A lysine in a surface loop, presenting both its backbone and its long side chain, marked the binding site on the target, a GIY-YIG domain-containing protein from Flavobacterium. The starting design was a helical minibinder of 65 residues. All structures and effects described here came from a predictive model, not from measurement, and real binding may differ.

Target sequence: MNYKEIIKETQGSLAKLSQQLNDIEIEIADTFEINSSNFNDVLNSHKKNIFKFPLIYTIEITDSSILRDFVEKYQNRPQGLKTSKFNYRDKEVPVQNTLYVGSTMKNFYGRLKQHLGLTGKSVYSMHLLRWDKQMTYTVKVKVYEIKNIKDHEVIITQNIVEAIEQQIWDKLQPIFGKKSGQL

Starting binder: SRGVEEFKRELARRAPSLNTYDDILDFLRRFGFTDEDDGERAANLFDSGKYDALYDLFREVERRQ

The predicted pose of the binder on its target:
Amino acid sequence: MNYKEIIKETQGSLAKLSQQLNDIEIEIADTFEINSSNFNDVLNSHKKNIFKFPLIYTIEITDSSILRDFVEKYQNRPQGLKTSKFNYRDKEVPVQNTLYVGSTMKNFYGRLKQHLGLTGKSVYSMHLLRWDKQMTYTVKVKVYEIKNIKDHEVIITQNIVEAIEQQIWDKLQPIFGKKSGQL
Amino acid sequence: SRGVEEFKRELARRAPSLNTYDDILDFLRRFGFTDEDDGERAANLFDSGKYDALYDLFREVERRQ
Repeated sequence: MNYKEIIKETQGSLAKLSQQLNDIEIEIADTFEINSSNFNDVLNSHKKNIFKFPLIYTIEITDSSILRDFVEKYQNRPQGLKTSKFNYRDKEVPVQNTLYVGSTMKNFYGRLKQHLGLTGKSVYSMHLLRWDKQMTYTVKVKVYEIKNIKDHEVIITQNIVEAIEQQIWDKLQPIFGKKSGQL
Repeated sequence: SRGVEEFKRELARRAPSLNTYDDILDFLRRFGFTDEDDGERAANLFDSGKYDALYDLFREVERRQ
């Protein structure tokens, strides 16, 4: 194996990816809030937007004053619950309101239901309703469409989406979830 | 049963045409993901590109048939 050639090929791949990003636009497509007492009603009864995939989405708590109690309830969650990675040490109170940064190529509302604890018991997600002990709080959800500005029919590949998601993850420092795969 | 190599081959062939989450779930049901929870697990692994974990899940589901 020629390791110098591998380095050169890697440089070429990164340059190509950088060039593709010149044609990418990120546009907010929706922003909405859901109170925890209404998670099920809102998501099962609301008229849903039609999004152009891929998407990046963020979920945050609107009131930071409740974070200590919120995290305490998380720490007392049922054993065996497949929660997303918790990014703080035990007993540490988060300094950021962002709960999660994620992306999806084909499924937003189903993934959101999983995070809220409405479906997908065996899926890695936040599972909020499964451990929040009926605590009252509001989450704010932002949905971003990732588009090619030259040709809206060009498919945005998963590696481009992950690169963008990583930058957003670093800026928002979410309480839950791994930073997505790297280039 | 169709085996994991057939699943891989068909997934690679069909992935460009799976345009919605329902399309993904319908494809997965044809390969034995008939339990709703298993289907959601598999669809999330596919949507996130975690193919090795998806193939491990397929083997698990296949063994439970």

That lysine, the target's Lys106, was met by the binder's Leu18, Ile24, Phe46 and Asp47. Another target loop, around Gly120 to Ser122, faced Asp37, Glu40 and Arg41 on the binder's third helix.

The first trial put lysine in place of Tyr21, in the binder's second helix, and ranked lower than the start. The tyrosine had rested against the target's Asn107, whereas the lysine variant could not be placed with confidence. A flexible, charged chain may have been a poor match for this patch.

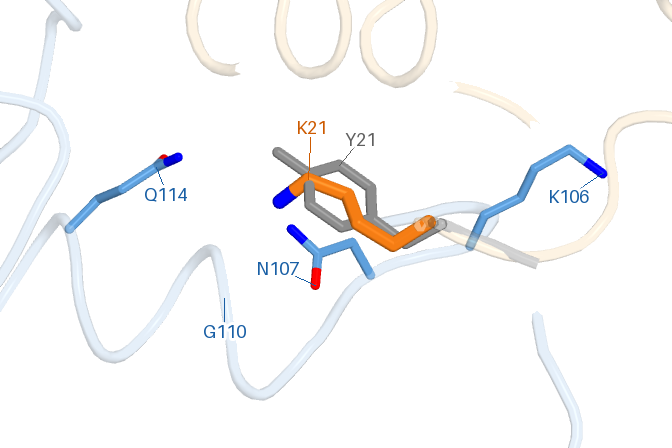
Lysine (orange) in place of Tyr21 (gray), overlaid on the earlier pose, with the target's Lys106, Asn107, Gly110 and Gln114 in blue. Dashes in these pictures mark polar contacts in a single prediction; the text counts only contacts that most of the models share.

With asparagine in place of Asp47, in the third helix, predicted affinity was lower. The aspartate had hydrogen-bonded to the target's Thr104 and to the backbone of Met105 and Lys106, and the variant had no reliable bound position. Asparagine is similar in size but neutral, which suggests that this loop favored a carboxylate, a strong acceptor for backbone NH groups.

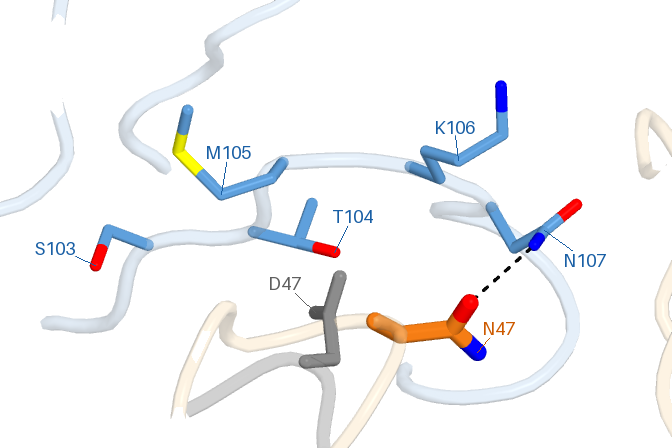
Asparagine in place of Asp47, beside target residues Ser103 to Asn107.

Arginine in place of Ile24, in the second helix, came out behind in the prediction. Isoleucine had lain against the target's Lys106, and after the replacement the docking became uncertain. A lysine's hydrocarbon stem suits a nonpolar neighbor, while arginine probably brought like charges together.

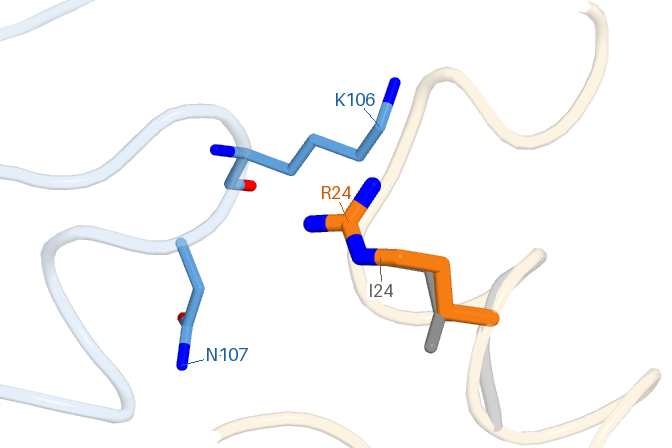
Arginine in place of Ile24, superimposed on the earlier pose near the target's Lys106 and Asn107.

The next trial combined threonine in place of Asp37 with threonine in place of Asn44, both in the third helix, and was predicted to bind worse. Asp37 had hydrogen-bonded to the target's Lys121 and Ser122, and Asn44 to its Gln114. No dependable complex emerged. Short, branched threonine may not have reached those partners, but either replacement could have been responsible.

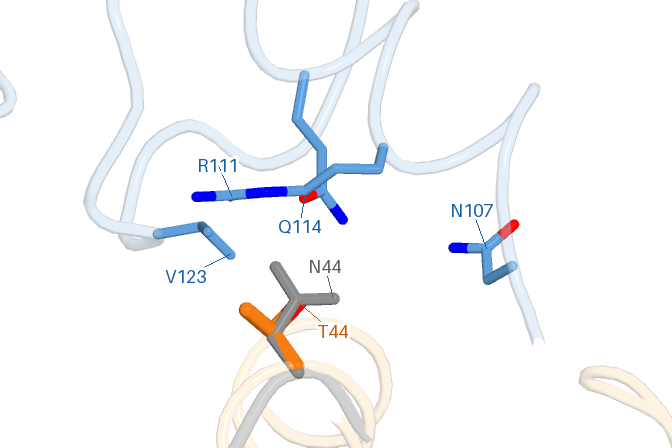
Threonine in place of Asn44, laid over the earlier pose with the target's Asn107, Arg111, Gln114 and Val123.

Asparagine in place of Asp47, now with proline in place of neighboring Ser48, ranked lower. The serine's backbone had hydrogen-bonded to the target's Gln158, and the variant's placement was unclear. Proline can distort a helix, although the asparagine had already been unfavorable alone.

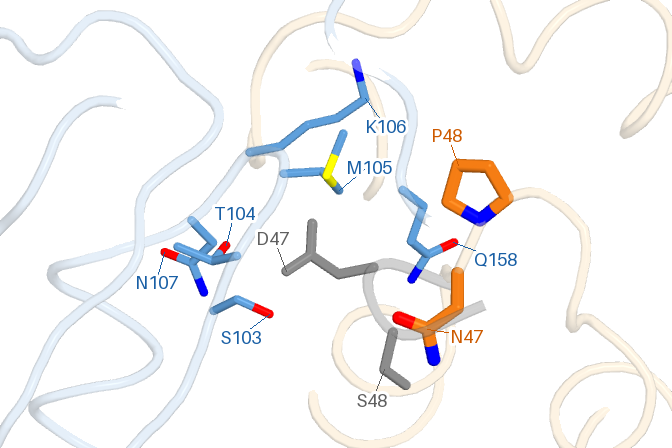
Asparagine in place of Asp47 and proline in place of Ser48, overlaid on the earlier pose with the target's Ser103 to Asn107 and Gln158.

Aspartate in place of Asn19, in the loop before the binder's second helix, left predicted affinity about the same. Both side chains only grazed the target's Lys106, so the added negative charge apparently had little to act on. The starting design remained the running best.

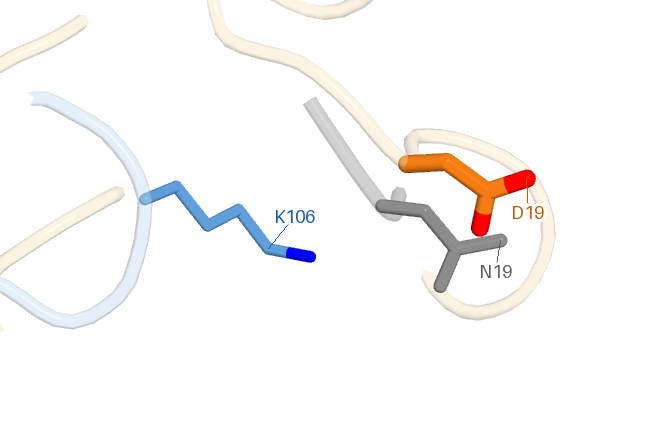
Aspartate in place of Asn19, near the target's Lys106.

Glutamate in place of Arg41, together with arginine in place of Ser48, was expected to reduce affinity. Arg41 had leaned on the target's Ser122 and Ser48 had bonded to its Gln158, but the model found no convincing arrangement for the variant. The effects of reversing one charge and adding another could not be separated.

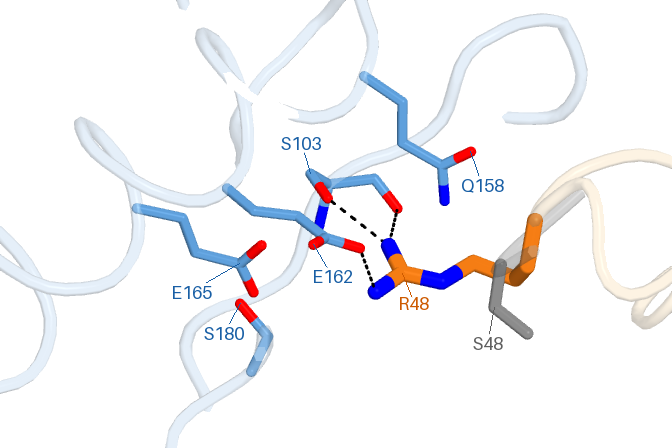
Arginine in place of Ser48, with the target's Ser103, Gln158, Glu162 and Glu165.

A trial with phenylalanine in place of Leu18 and glutamine in place of Arg41 came out behind. Leu18, in the binder's loop, had bonded to the target's Lys106 through its backbone, which phenylalanine could in principle also do. Either the ring's bulk or glutamine's shorter reach toward the target's Ser122 might have mattered, but the modelled complex was too uncertain to tell.

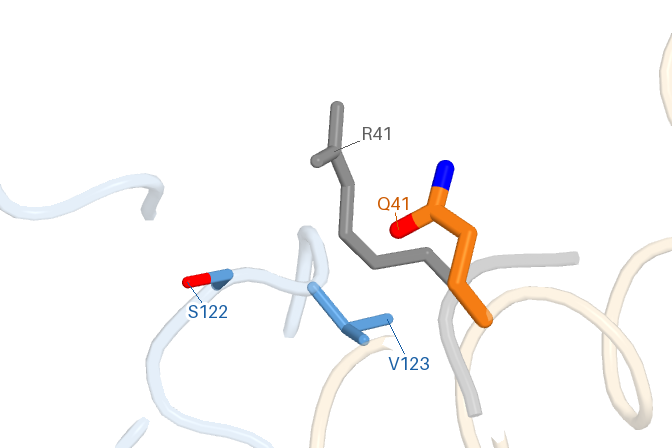
Glutamine in place of Arg41, beside the target's Ser122 and Val123.

Predicted affinity was lower with isoleucine in place of Asn19 and tryptophan in place of Asn44. Asn19 had hardly met the target, whereas Asn44 had hydrogen-bonded to its Gln114. A large ring at that polar contact was a plausible cause, though it was not tested alone and the variant did not dock convincingly.

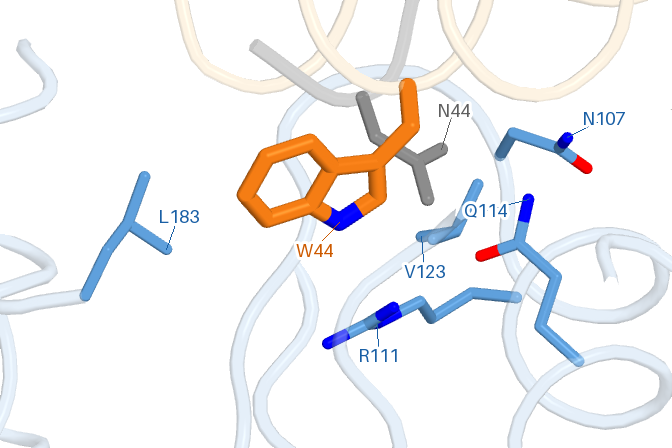
Tryptophan in place of Asn44, among the target's Asn107, Arg111, Gln114, Val123 and Leu183.

Alanine in place of Glu40 and glutamine in place of Ser48, both in the third helix, ranked higher and became the running best. Glu40's hydrogen bond to the backbone of the target's Gly120 disappeared, as did Ser48's to its Gln158, and both new residues made only glancing contact. Elsewhere, the binder's Tyr21 gained packing against the target's Gly110, and the binder's Glu36 gained a hydrogen bond and packing with the target's Thr119. The binder may have settled differently, although neither replacement could be credited alone.

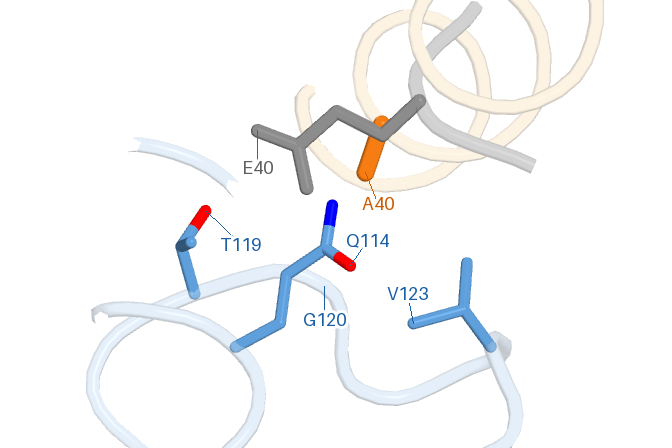
Alanine in place of Glu40, facing the target's Gln114, Thr119, Gly120 and Val123.

On this new background, glutamate in place of Asp37 ranked far lower. The aspartate had bonded to the backbone of the target's Lys121 and nestled against Ser122, and the variant could not be positioned reliably. Because the charge was unchanged, the extra methylene probably spoiled a close geometric fit.

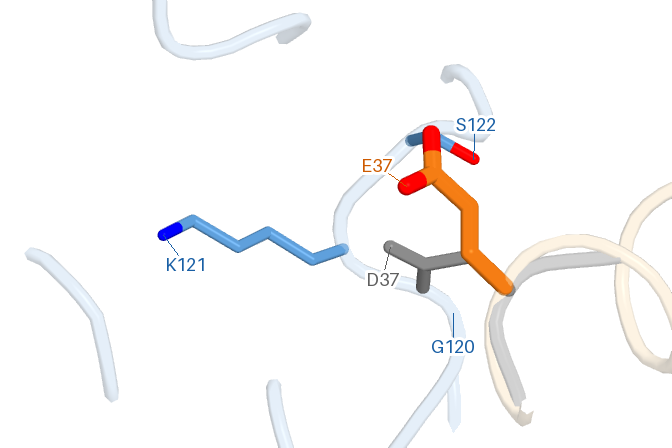
Glutamate in place of Asp37, superimposed on the earlier pose by the target's Gly120, Lys121 and Ser122.

Serine in place of Ala40 was predicted to bind far better and was carried forward. Alanine had brushed the target's Gln114, Gly120 and Val123, and serine added only a light touch on Thr119. A small hydroxyl group may have suited this partly polar spot, but the contacts did not explain so large a gain.

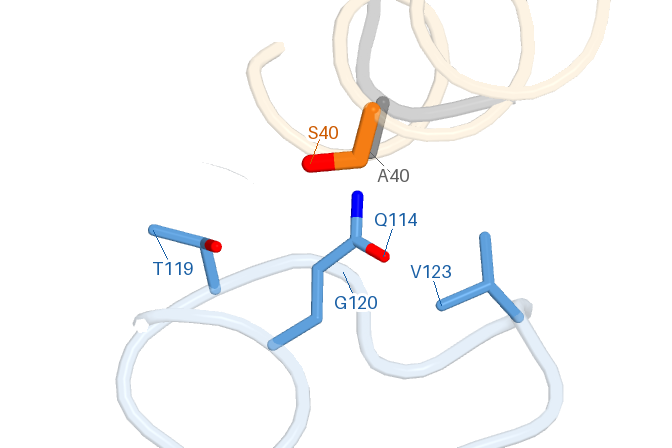
Serine in place of Ala40, with the target's Gln114, Thr119, Gly120 and Val123.

Threonine in place of Tyr21 came out ahead in the prediction and joined the running best. By then the tyrosine lay against the target's Tyr109, Gly110 and Lys113. Threonine kept the packing with Gly110 and formed hydrogen bonds to its backbone and to Asn107. A hydroxyl held close to the helix seemed to serve better here than either the large ring or the lysine tried earlier.

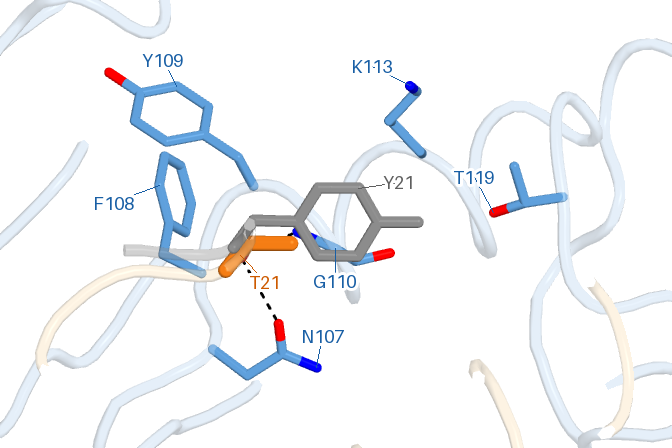
Threonine in place of Tyr21, alongside the target's Asn107, Tyr109, Gly110 and Lys113.

Pairing threonine in place of Arg41 with tryptophan in place of Phe46, both in the third helix, was expected to reduce affinity sharply. Arg41 had packed against the target's Ser122 and Val123, and Phe46 against its Lys106, but their successors merely skimmed Val123 and Lys106. The binder's Asp37 and Asp47 also lost packing with the target's Gly120 and Asn107, respectively. Contact with both loops thus loosened, and a new backbone hydrogen bond from the binder's Gln48 to the target's Gln158 apparently could not compensate.

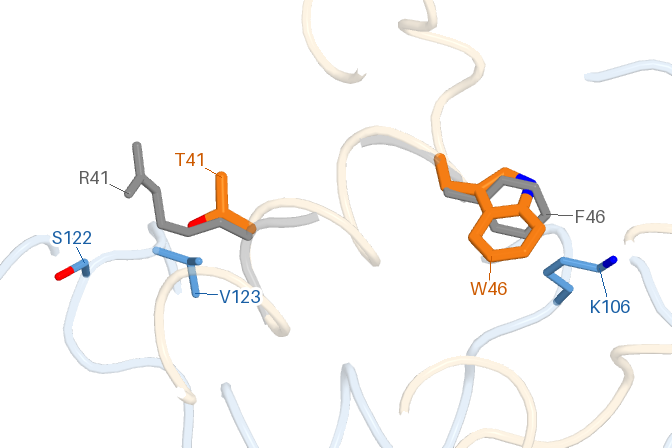
Threonine in place of Arg41 and tryptophan in place of Phe46, with the target's Lys106, Ser122 and Val123.

Valine in place of Arg41 ranked far lower than the running best. Where arginine had covered the target's Ser122 and Val123, valine gave no trustworthy complex. This single replacement suggested that arginine's length, its charge or both mattered, in keeping with the paired trials that put glutamate, glutamine or threonine there.

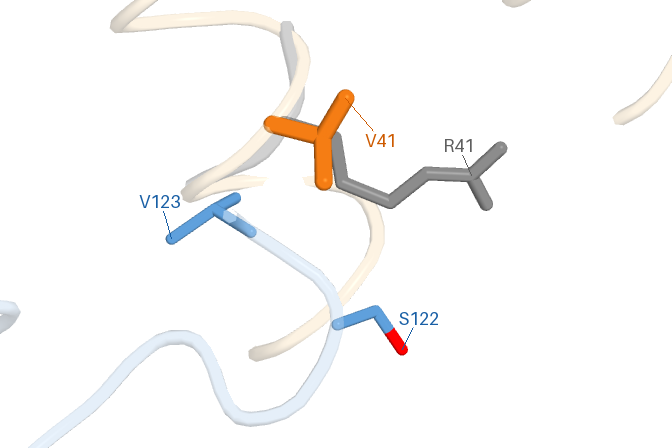
Valine in place of Arg41, laid over the earlier pose next to the target's Ser122 and Val123.

The best design overall carried threonine in place of Tyr21, serine in place of Glu40 and glutamine in place of Ser48. It ranked far higher than the start, and its interface was predicted with confidence.

Final binder: SRGVEEFKRELARRAPSLNTTDDILDFLRRFGFTDEDDGSRAANLFDQGKYDALYDLFREVERRQ

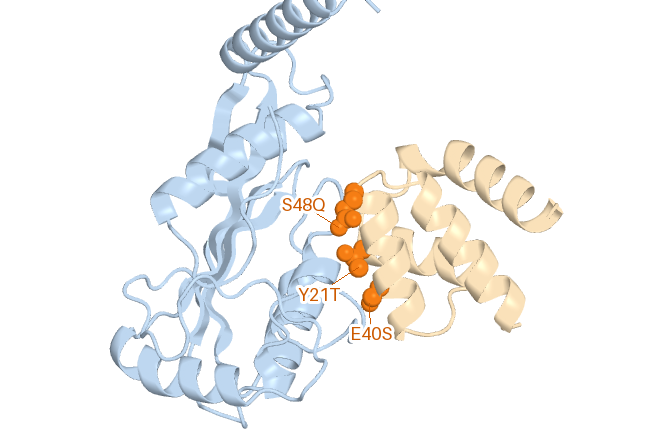
The final complex, with the target in pale blue, the binder in pale orange and the side chains that differ from the start as orange spheres.

Taken together, the predictions favored a binder that met each target loop with an aspartate: Asp47 for Thr104 to Asn107, and Asp37 for Gly120 to Ser122. Around the target's Lys106, the binder supplied nonpolar packing from Ile24 and Phe46 and backbone hydrogen bonds from Ala15 and Leu18. Its long Arg41 lay across the target's Ser122 and Val123, its Asn44 amide bonded to Gln114, its Glu36 engaged Thr119 and Gly120, and its Asp22 formed a salt bridge with Lys47.

Small hydroxyl-bearing side chains were preferred at binder positions 21 and 40, while the contribution of Gln48 was never isolated. The predictions argued against long, positively charged residues at binder positions 21 and 24, against shortening Arg41, and against even conservative replacements that lengthened Asp37 or neutralized Asp47.